Fitting two helices to phosphopantetheine adenylyltransferase

How can a small protein hold on to a surface that is partly oily and partly charged? The site considered here, on phosphopantetheine adenylyltransferase from Bdellovibrionales, places leucines and aromatic rings beside acidic and basic side chains. A binder has to cover the nonpolar groups while leaving the polar ones with partners or access to water.

The target sequence is: MKTLVYAGSFDPITLGHLDIIKRASNLCDKLIVVVFNSQNKKYQFTTEQRLDFLKKSTENIKNIETDSSQLLLADYMNNNGHFCLVRGLRGAESIDLEESMFVTNKTLSDSLESIFLFASPKYRHISSSLVKELAPYPADLKNFVPLCVAEFLKK

The starting design, a 65-residue minibinder, is: MTPAEKRRKARASHAAQLLVIDRQYRRLVAKIEANGGRPTPQDVQDGSLLVDLLMFVVKDMAESQ

Predicted starting complex, target first:
């Protein structure tokens, strides 16, 4: 059984994240999508809200599991017996950061491997930060986030 | 939703996205000016992503009736 882990804040999940999830799910028998919480960061949505958005956004994908964690990513992977991460790349600048993170993670977990997917061109411009900046305005968020997120933000 | 309401909401959405693009552009220019007019590699990537957003909005505007 091939298991991949895709981790992020998902605050909120975007169409960019969902694109990576769909493509990664086709590369494995099980994809675990993990909502991570850092105690030093403020999030716009609670862990429960982010998990709910994630579950609703992926309910039609058969091999998805969702989880949440406050652990360091390498510790989460070790504790659960997972060794392969999926990462998204939006541009060349992020490669240096991703290489540095890979080296750090490899030092903490000898068996840890990372695979990278480039953002699809039509979603490259989308980030959770952009969504948060658009939310106070009468912008149609359906082009940026899954429907459940768009509906929640219109409240 | 009536066709008129749909067109009005589309125009409002495009205007909101253009407003956010303008704010992000102004922040990017301010960062570059604060660095003596020298963009960092991150500034270049942020500019590239901003162009992608603008192209998306312009294309969507052109396709809307």
């Amino acid at each position: 059984m091939k298991t991949l882990v895709y981790a992020g804040s998902f605050d909120p999940i975007t169409l960019g994240h969902l694109d990576i999830i769909k493509r990664a799910s086709n590369l494995c028998d099980k994809l675990i999508v993990v909502v991570f919480n850092s105690q030093n960061k403020k999030y716009q949505f609670t862990t429960e809200q982010r998990l709910d958005f994630l579950k609703k956004s992926t309910e039609n994908i058969k091999n998805i599991e969702t989880d949440s964690s406050q652990l360091l990513l390498a510790d989460y992977m070790n504790n659960n017996g997972h060794f392969c991460l999926v990462r998204g790349l939006r541009g060349a600048e992020s490669i240096d950061l991703e290489e540095s993170m890979f080296v750090t993670n490899k030092t903490l977990s000898d068996s840890l491997e990372s695979i990278f997917l480039f953002a699809s061109p039509k979603y490259r411009h989308i980030s959770s930060s952009l969504v948060k900046e658009l939310a106070p305005y009468p912008a149609d968020l359906k082009n940026f986030v899954p429907l459940c997120v768009a509906e929640f933000l219109k409240k | 939703m009536t066709p008129a309401e749909k067109r009005r909401k589309a125009r409002a959405s495009h205007a909101a996205q253009l407003l956010v693009i303008d704010r992000q552009y102004r922040r990017l220019v301010a960062k570059i000016e604060a660095n003596g007019g020298r963009p960092t590699p991150q500034d270049v990537q942020d500019g590239s992503l901003l162009v992608d957003l603008l192209m998306f909005v312009v294309k969507d505007m052109a396709e809307s009736q």

Every structure and effect described here comes from computer prediction, and none is measured. Each candidate is compared with the template, the best design up to that point, and mutations are always in the binder.

Q: What happens with S to A at position 13, in the binder's first helix?

A: Predicted affinity is much lower. S13 rests against the target's A139 and D140 and hydrogen bonds to the D140 backbone. Alanine lacks the hydroxyl, and the candidate cannot be placed reliably on the target, which suggests that this small polar group is an anchor.

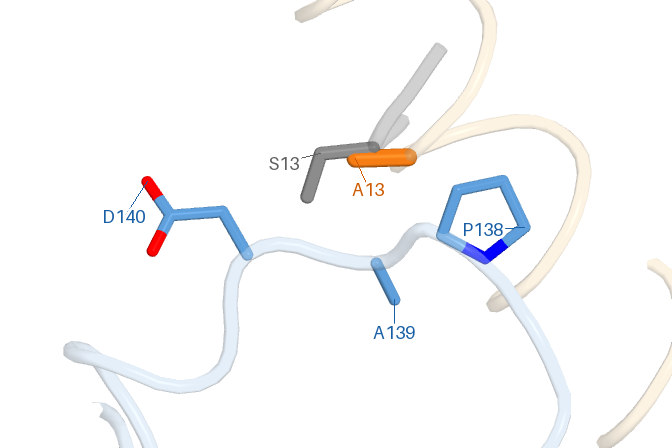
S to A at position 13 near target P138, A139 and D140, with the old side chain gray, the new one orange and target residues blue. The close-ups each come from a single predicted structure, whose polar contacts are dashed; the text goes by what most predictions agree on, which may be fewer bonds.

Q: What about F to E at position 56, in the second helix?

A: The calculation strongly disfavors it. The binder's F56 lies against target H125 and N143, and with glutamate no dependable arrangement emerges. A small charged group is probably a poor substitute for a broad ring.

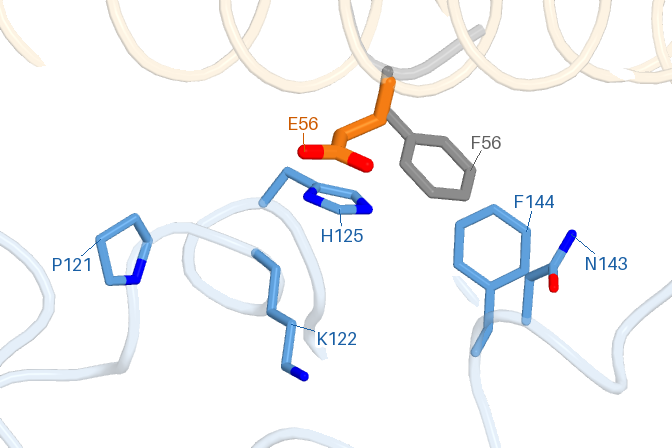
F to E at position 56, overlaid on the template's pose, with target P121, K122, H125, N143 and F144.

Q: How do L to I at position 49 and D to E at position 52 fare together?

A: The modelled interaction is about unchanged. Both second-helix positions face the target's R124. Isoleucine keeps leucine's contact with it and adds target H125, while glutamate preserves aspartate's salt bridge and also leans against the arginine. The chemistry is conserved, and the template stays.

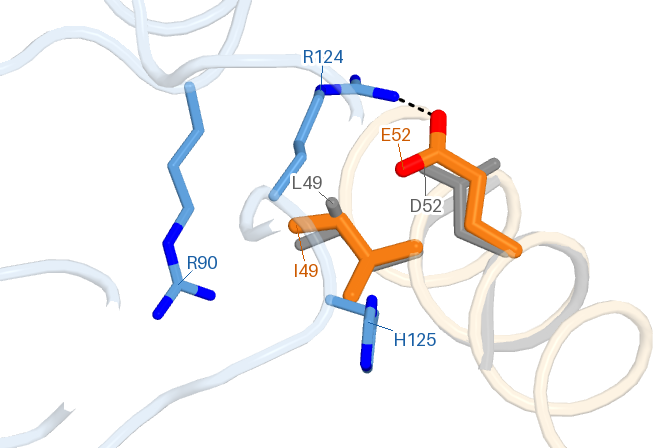
L to I at position 49 and D to E at position 52, with target R90, R124 and H125.

Q: And L to A at position 19 with V to I at position 20?

A: The pair is predicted to bind far worse. In the first helix, L19 touches target Y137, and V20 nestles among target E133, L134 and Y137. The candidate's placement is uncertain. Lost surface at 19 or crowding at 20 could be responsible.

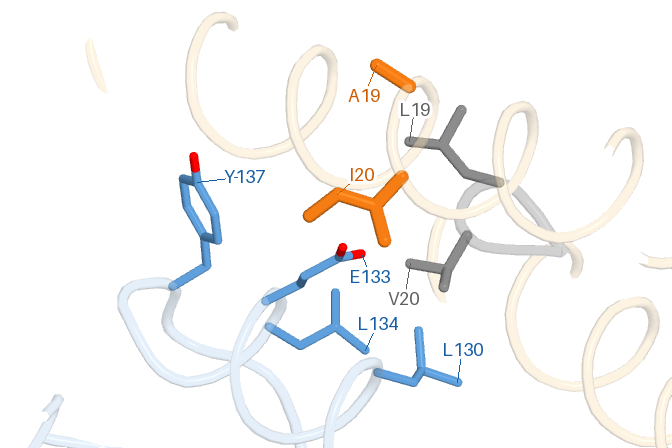
L to A at position 19 and V to I at position 20, with target L130, E133, L134 and Y137.

Q: What follows from Q to F at position 42 and F to P at position 56?

A: The modelled interaction gets much weaker, with no trustworthy complex. The binder's Q42, in the second helix, has no lasting target contact. Proline at 56 removes the ring from target H125 and N143 and may distort the helix. It is the likelier cause, though it is not tested alone.

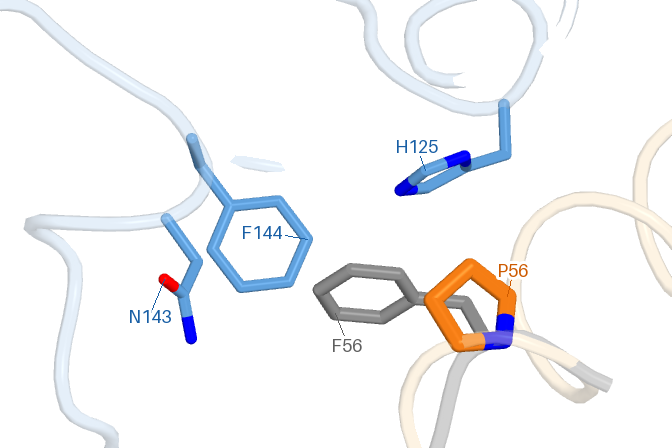
F to P at position 56, overlaid on the template's pose, with target H125, N143 and F144.

Q: What does L to F at position 53 do?

A: Predicted affinity is much higher. From the second helix, leucine meets target H125, L130 and F144. Phenylalanine keeps these and reaches L134 too, although the binder's A16 loses touch with target Y137. An aromatic ring seems to fill this largely nonpolar patch better. This candidate becomes the template.

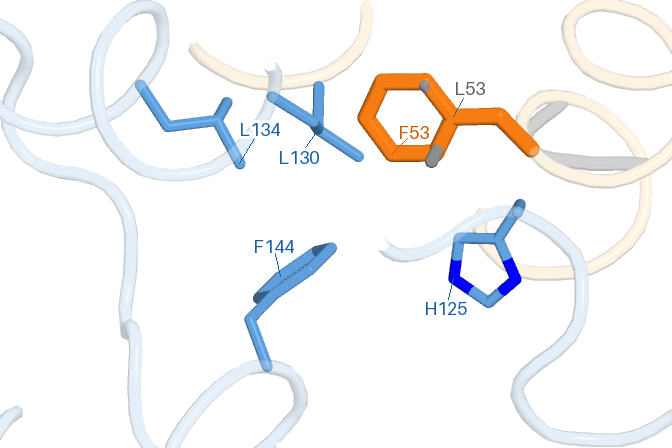
L to F at position 53, with target H125, L130, L134 and F144.

Q: How does V to G at position 20 turn out?

A: It is heavily disfavored by the calculation. Glycine offers no side chain to replace valine against target E133, L134 and Y137, and the binder's position becomes unclear. An empty space and a more flexible helix may both contribute.

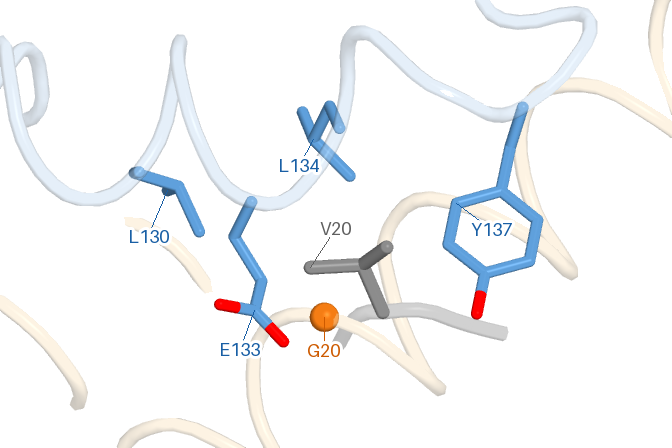
V to G at position 20, with target L130, E133, L134 and Y137.

Q: What is the effect of R to I at position 27, further along the first helix?

A: This candidate is predicted to bind much worse. R27 forms a salt bridge with target E133, whereas isoleucine finds no steady partner. The binder's R23 takes up a bridge to E133, but its Q45 loses target E93 and S94. The charge at 27 is apparently hard to replace.

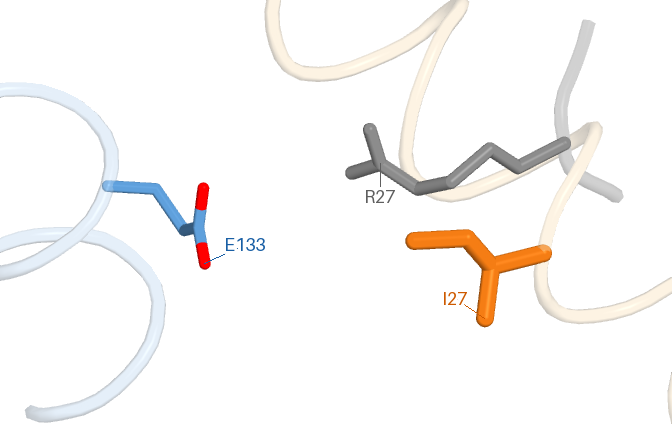
R to I at position 27, with target E133.

Q: What about Q to A at position 17?

A: Predicted affinity falls sharply. Glutamine extends from the first helix to target F144, while alanine only grazes target L134. The binder's S13 also stops nestling against target A139 and D140. Despite new hydrogen bonds from the second helix, the shorter side chain seems to leave this region poorly supported.

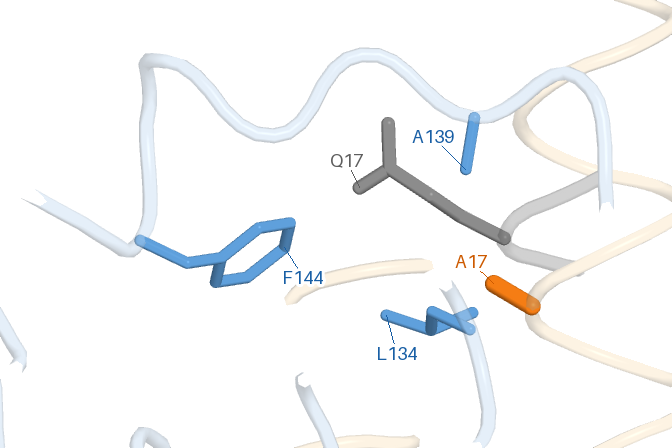
Q to A at position 17, with target L134, A139 and F144.

Q: What comes of Q to R at position 24, also in the first helix?

A: The modelled interaction gets stronger. Glutamine hydrogen bonds to target E133. Arginine forms a salt bridge there, hydrogen bonds to target S129 and lies along L130, and the binder's A16 regains target Y137. A long side chain with a positive tip plausibly suits an acid beside a leucine. The mutation joins the template.

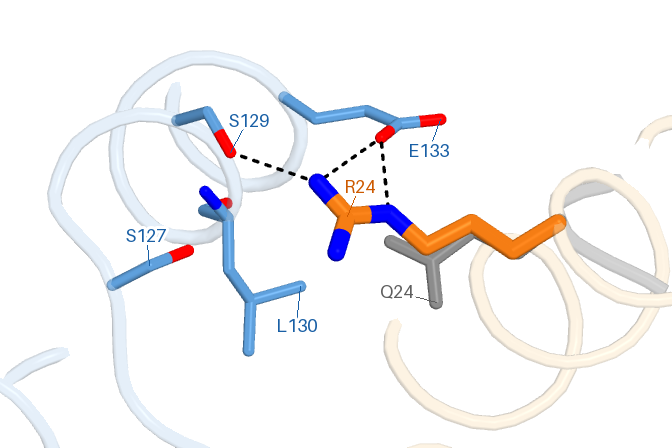
Q to R at position 24, with target S127, S129, L130 and E133.

Q: How about Q to Y at position 17 with D to E at position 60?

A: The calculation favors the pair. Tyrosine retains glutamine's contact with target F144, adds L134 and A139, and hydrogen bonds to the D140 backbone. Position 60, in the second helix, just brushes target N143 with either acid. The contacts point toward tyrosine, but its effect is not isolated. Both mutations are carried forward.

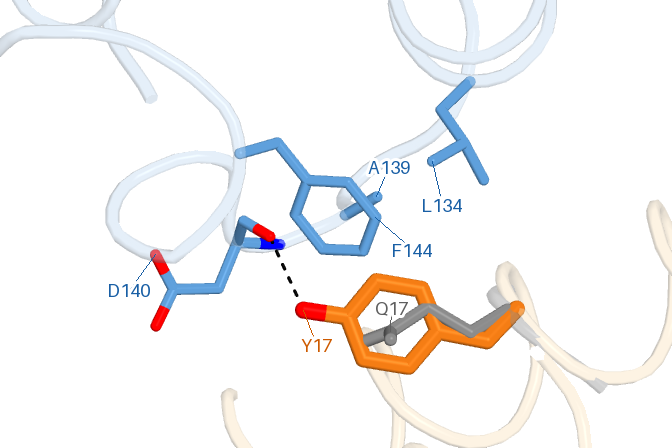
Q to Y at position 17, with target L134, A139, D140 and F144.

Q: What happens with F to Y at position 53?

A: Predicted affinity holds about level, and the template keeps phenylalanine. Tyrosine still meets target H125, L130 and F144 but loses L134, while the binder's R24 gains a hydrogen bond to the backbone of target S129. The ring itself may matter more than its reach to L134.

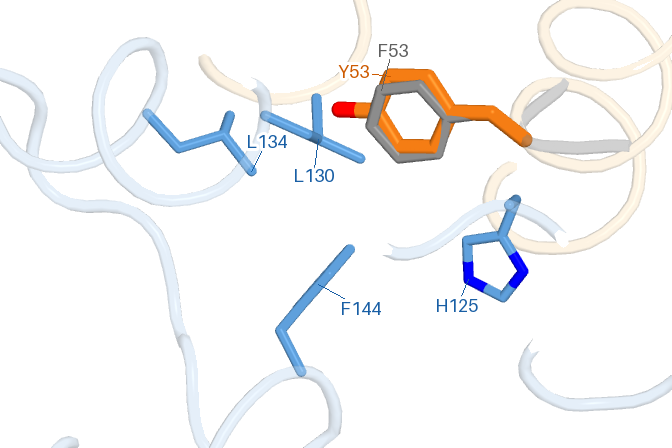
F to Y at position 53, with target H125, L130, L134 and F144.

Q: What results from Y to P at position 17 and R to E at position 24?

A: The candidate is predicted to bind far worse and has no reliable placement. Proline removes tyrosine's contacts around target L134, D140 and F144 and may kink the helix. Glutamate puts a negative charge where arginine pairs with target E133. Either could be enough.

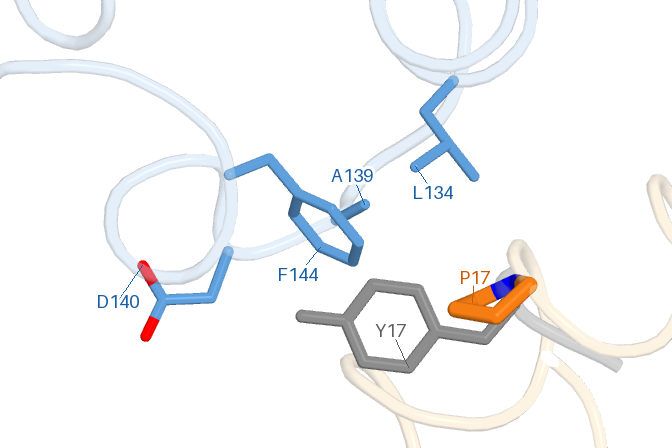
Y to P at position 17, with target L134, A139, D140 and F144.

Q: And L to K at position 19 with F to E at position 53?

A: The modelled interaction weakens greatly. Lysine touches target Y137 as leucine does, but glutamate at 53 keeps only target L130, giving up H125, L134 and F144. A charge in this oily patch is the probable cause, although lysine may share responsibility.

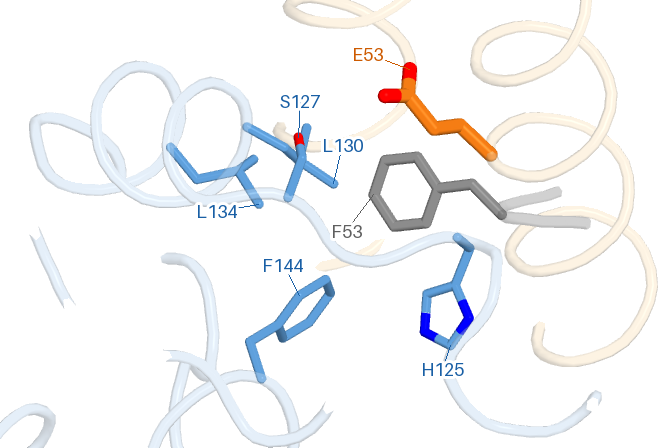
F to E at position 53, with target H125, S127, L130, L134 and F144.

Q: How does S to L at position 13 fare?

A: Predicted affinity is far lower. Leucine still touches target A139, but serine's hydrogen bond to the D140 backbone disappears, and the binder's A16 and Y17 both lose A139. Alanine and leucine differ in size yet both lack a hydroxyl, which strengthens the case for that bond.

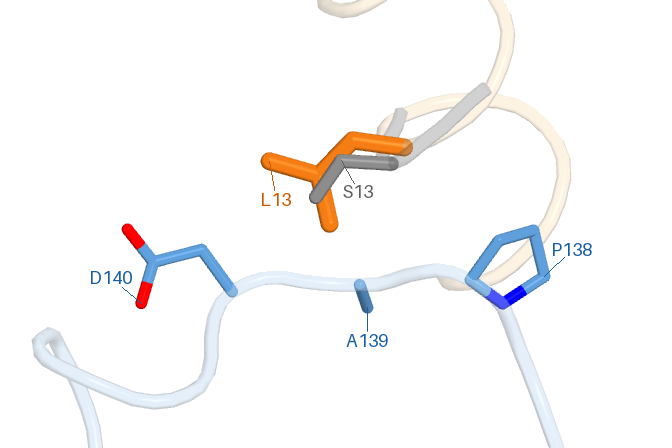
S to L at position 13, with target P138, A139 and D140.

Q: What does L to W at position 49 do?

A: It is predicted to bind worse. In the current template, leucine sits against target R90 and R124. Tryptophan leaves R124, touches R90 and E93, and hydrogen bonds to the R90 backbone. The new contacts alone do not explain the decline, but losing the R124 packing may outweigh them.

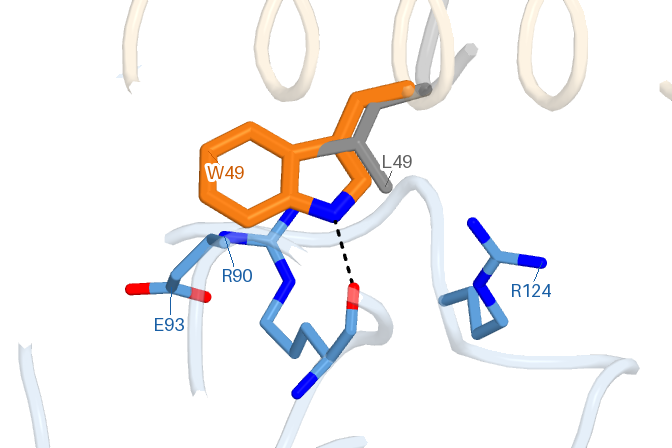
L to W at position 49, with target R90, E93 and R124.

Q: What about the neighboring position, with S to G at position 48?

A: The calculation is essentially indifferent, and the template stays. Serine hydrogen bonds to target R124, which glycine scarcely reaches. That bond appears dispensable, perhaps because the binder's D52 already pairs with the arginine.

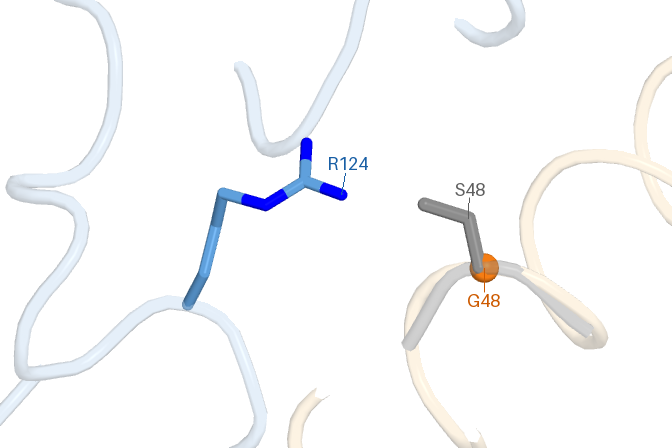
S to G at position 48, with target R124.

Q: How do Y to L at position 17 and R to E at position 24 turn out?

A: The modelled interaction gets much weaker. Leucine keeps target L134 and F144 but loses A139 and the hydrogen bond to D140. Glutamate replaces arginine's salt bridge with a like charge close to target E133. Repulsion would fit both candidates carrying E24, though each also changes position 17.

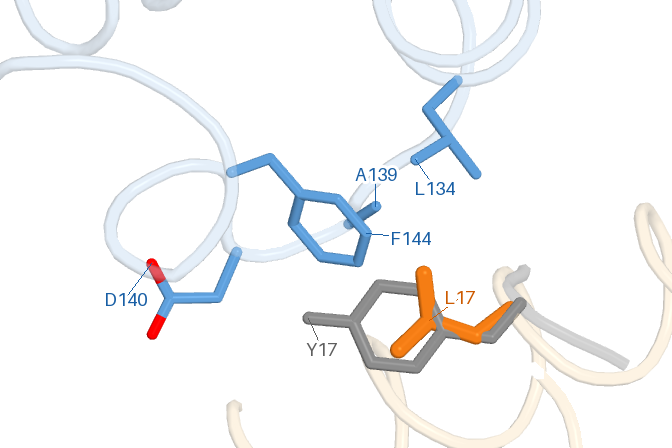
Y to L at position 17, with target L134, A139, D140 and F144.

The best design overall carries Y17, R24, F53 and E60. Its interface is modelled with confidence, and it is predicted to bind far better than the start.

Its sequence is: MTPAEKRRKARASHAAYLLVIDRRYRRLVAKIEANGGRPTPQDVQDGSLLVDFLMFVVKEMAESQ

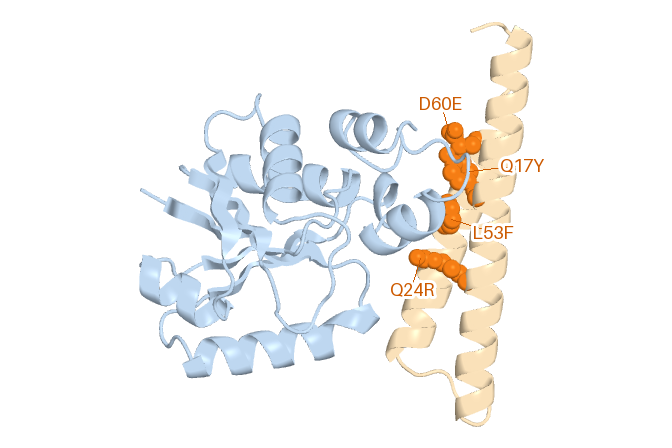
The whole final complex, with the target pale blue, the binder pale orange and the side chains that differ from the start as orange spheres.

What does this target want from a binder? The predictions favor an aromatic ring, phenylalanine or tyrosine, at binder position 53 against target H125, L130 and F144. They also favor keeping the binder's F56 against target H125 and N143, and its V20 against target L134 and Y137. Position 17 appears to need a long side chain, and the tyrosine of the best design both covers target F144 and bonds to the D140 backbone. Serine at 13 is preferred for its own bond to that backbone, and arginines at 24 and 27 for pairing with target E133.

Around target R124, the calculation tolerates conservative changes at binder positions 49 and 52 and the loss of serine at 48. It disfavors tryptophan at 49, nonpolar replacements at 13 or 27, trimming 17 or 20, and glutamate at 56. On the less certain evidence of paired mutations, it also argues against acids at 24 or 53 and prolines within the contacting helices.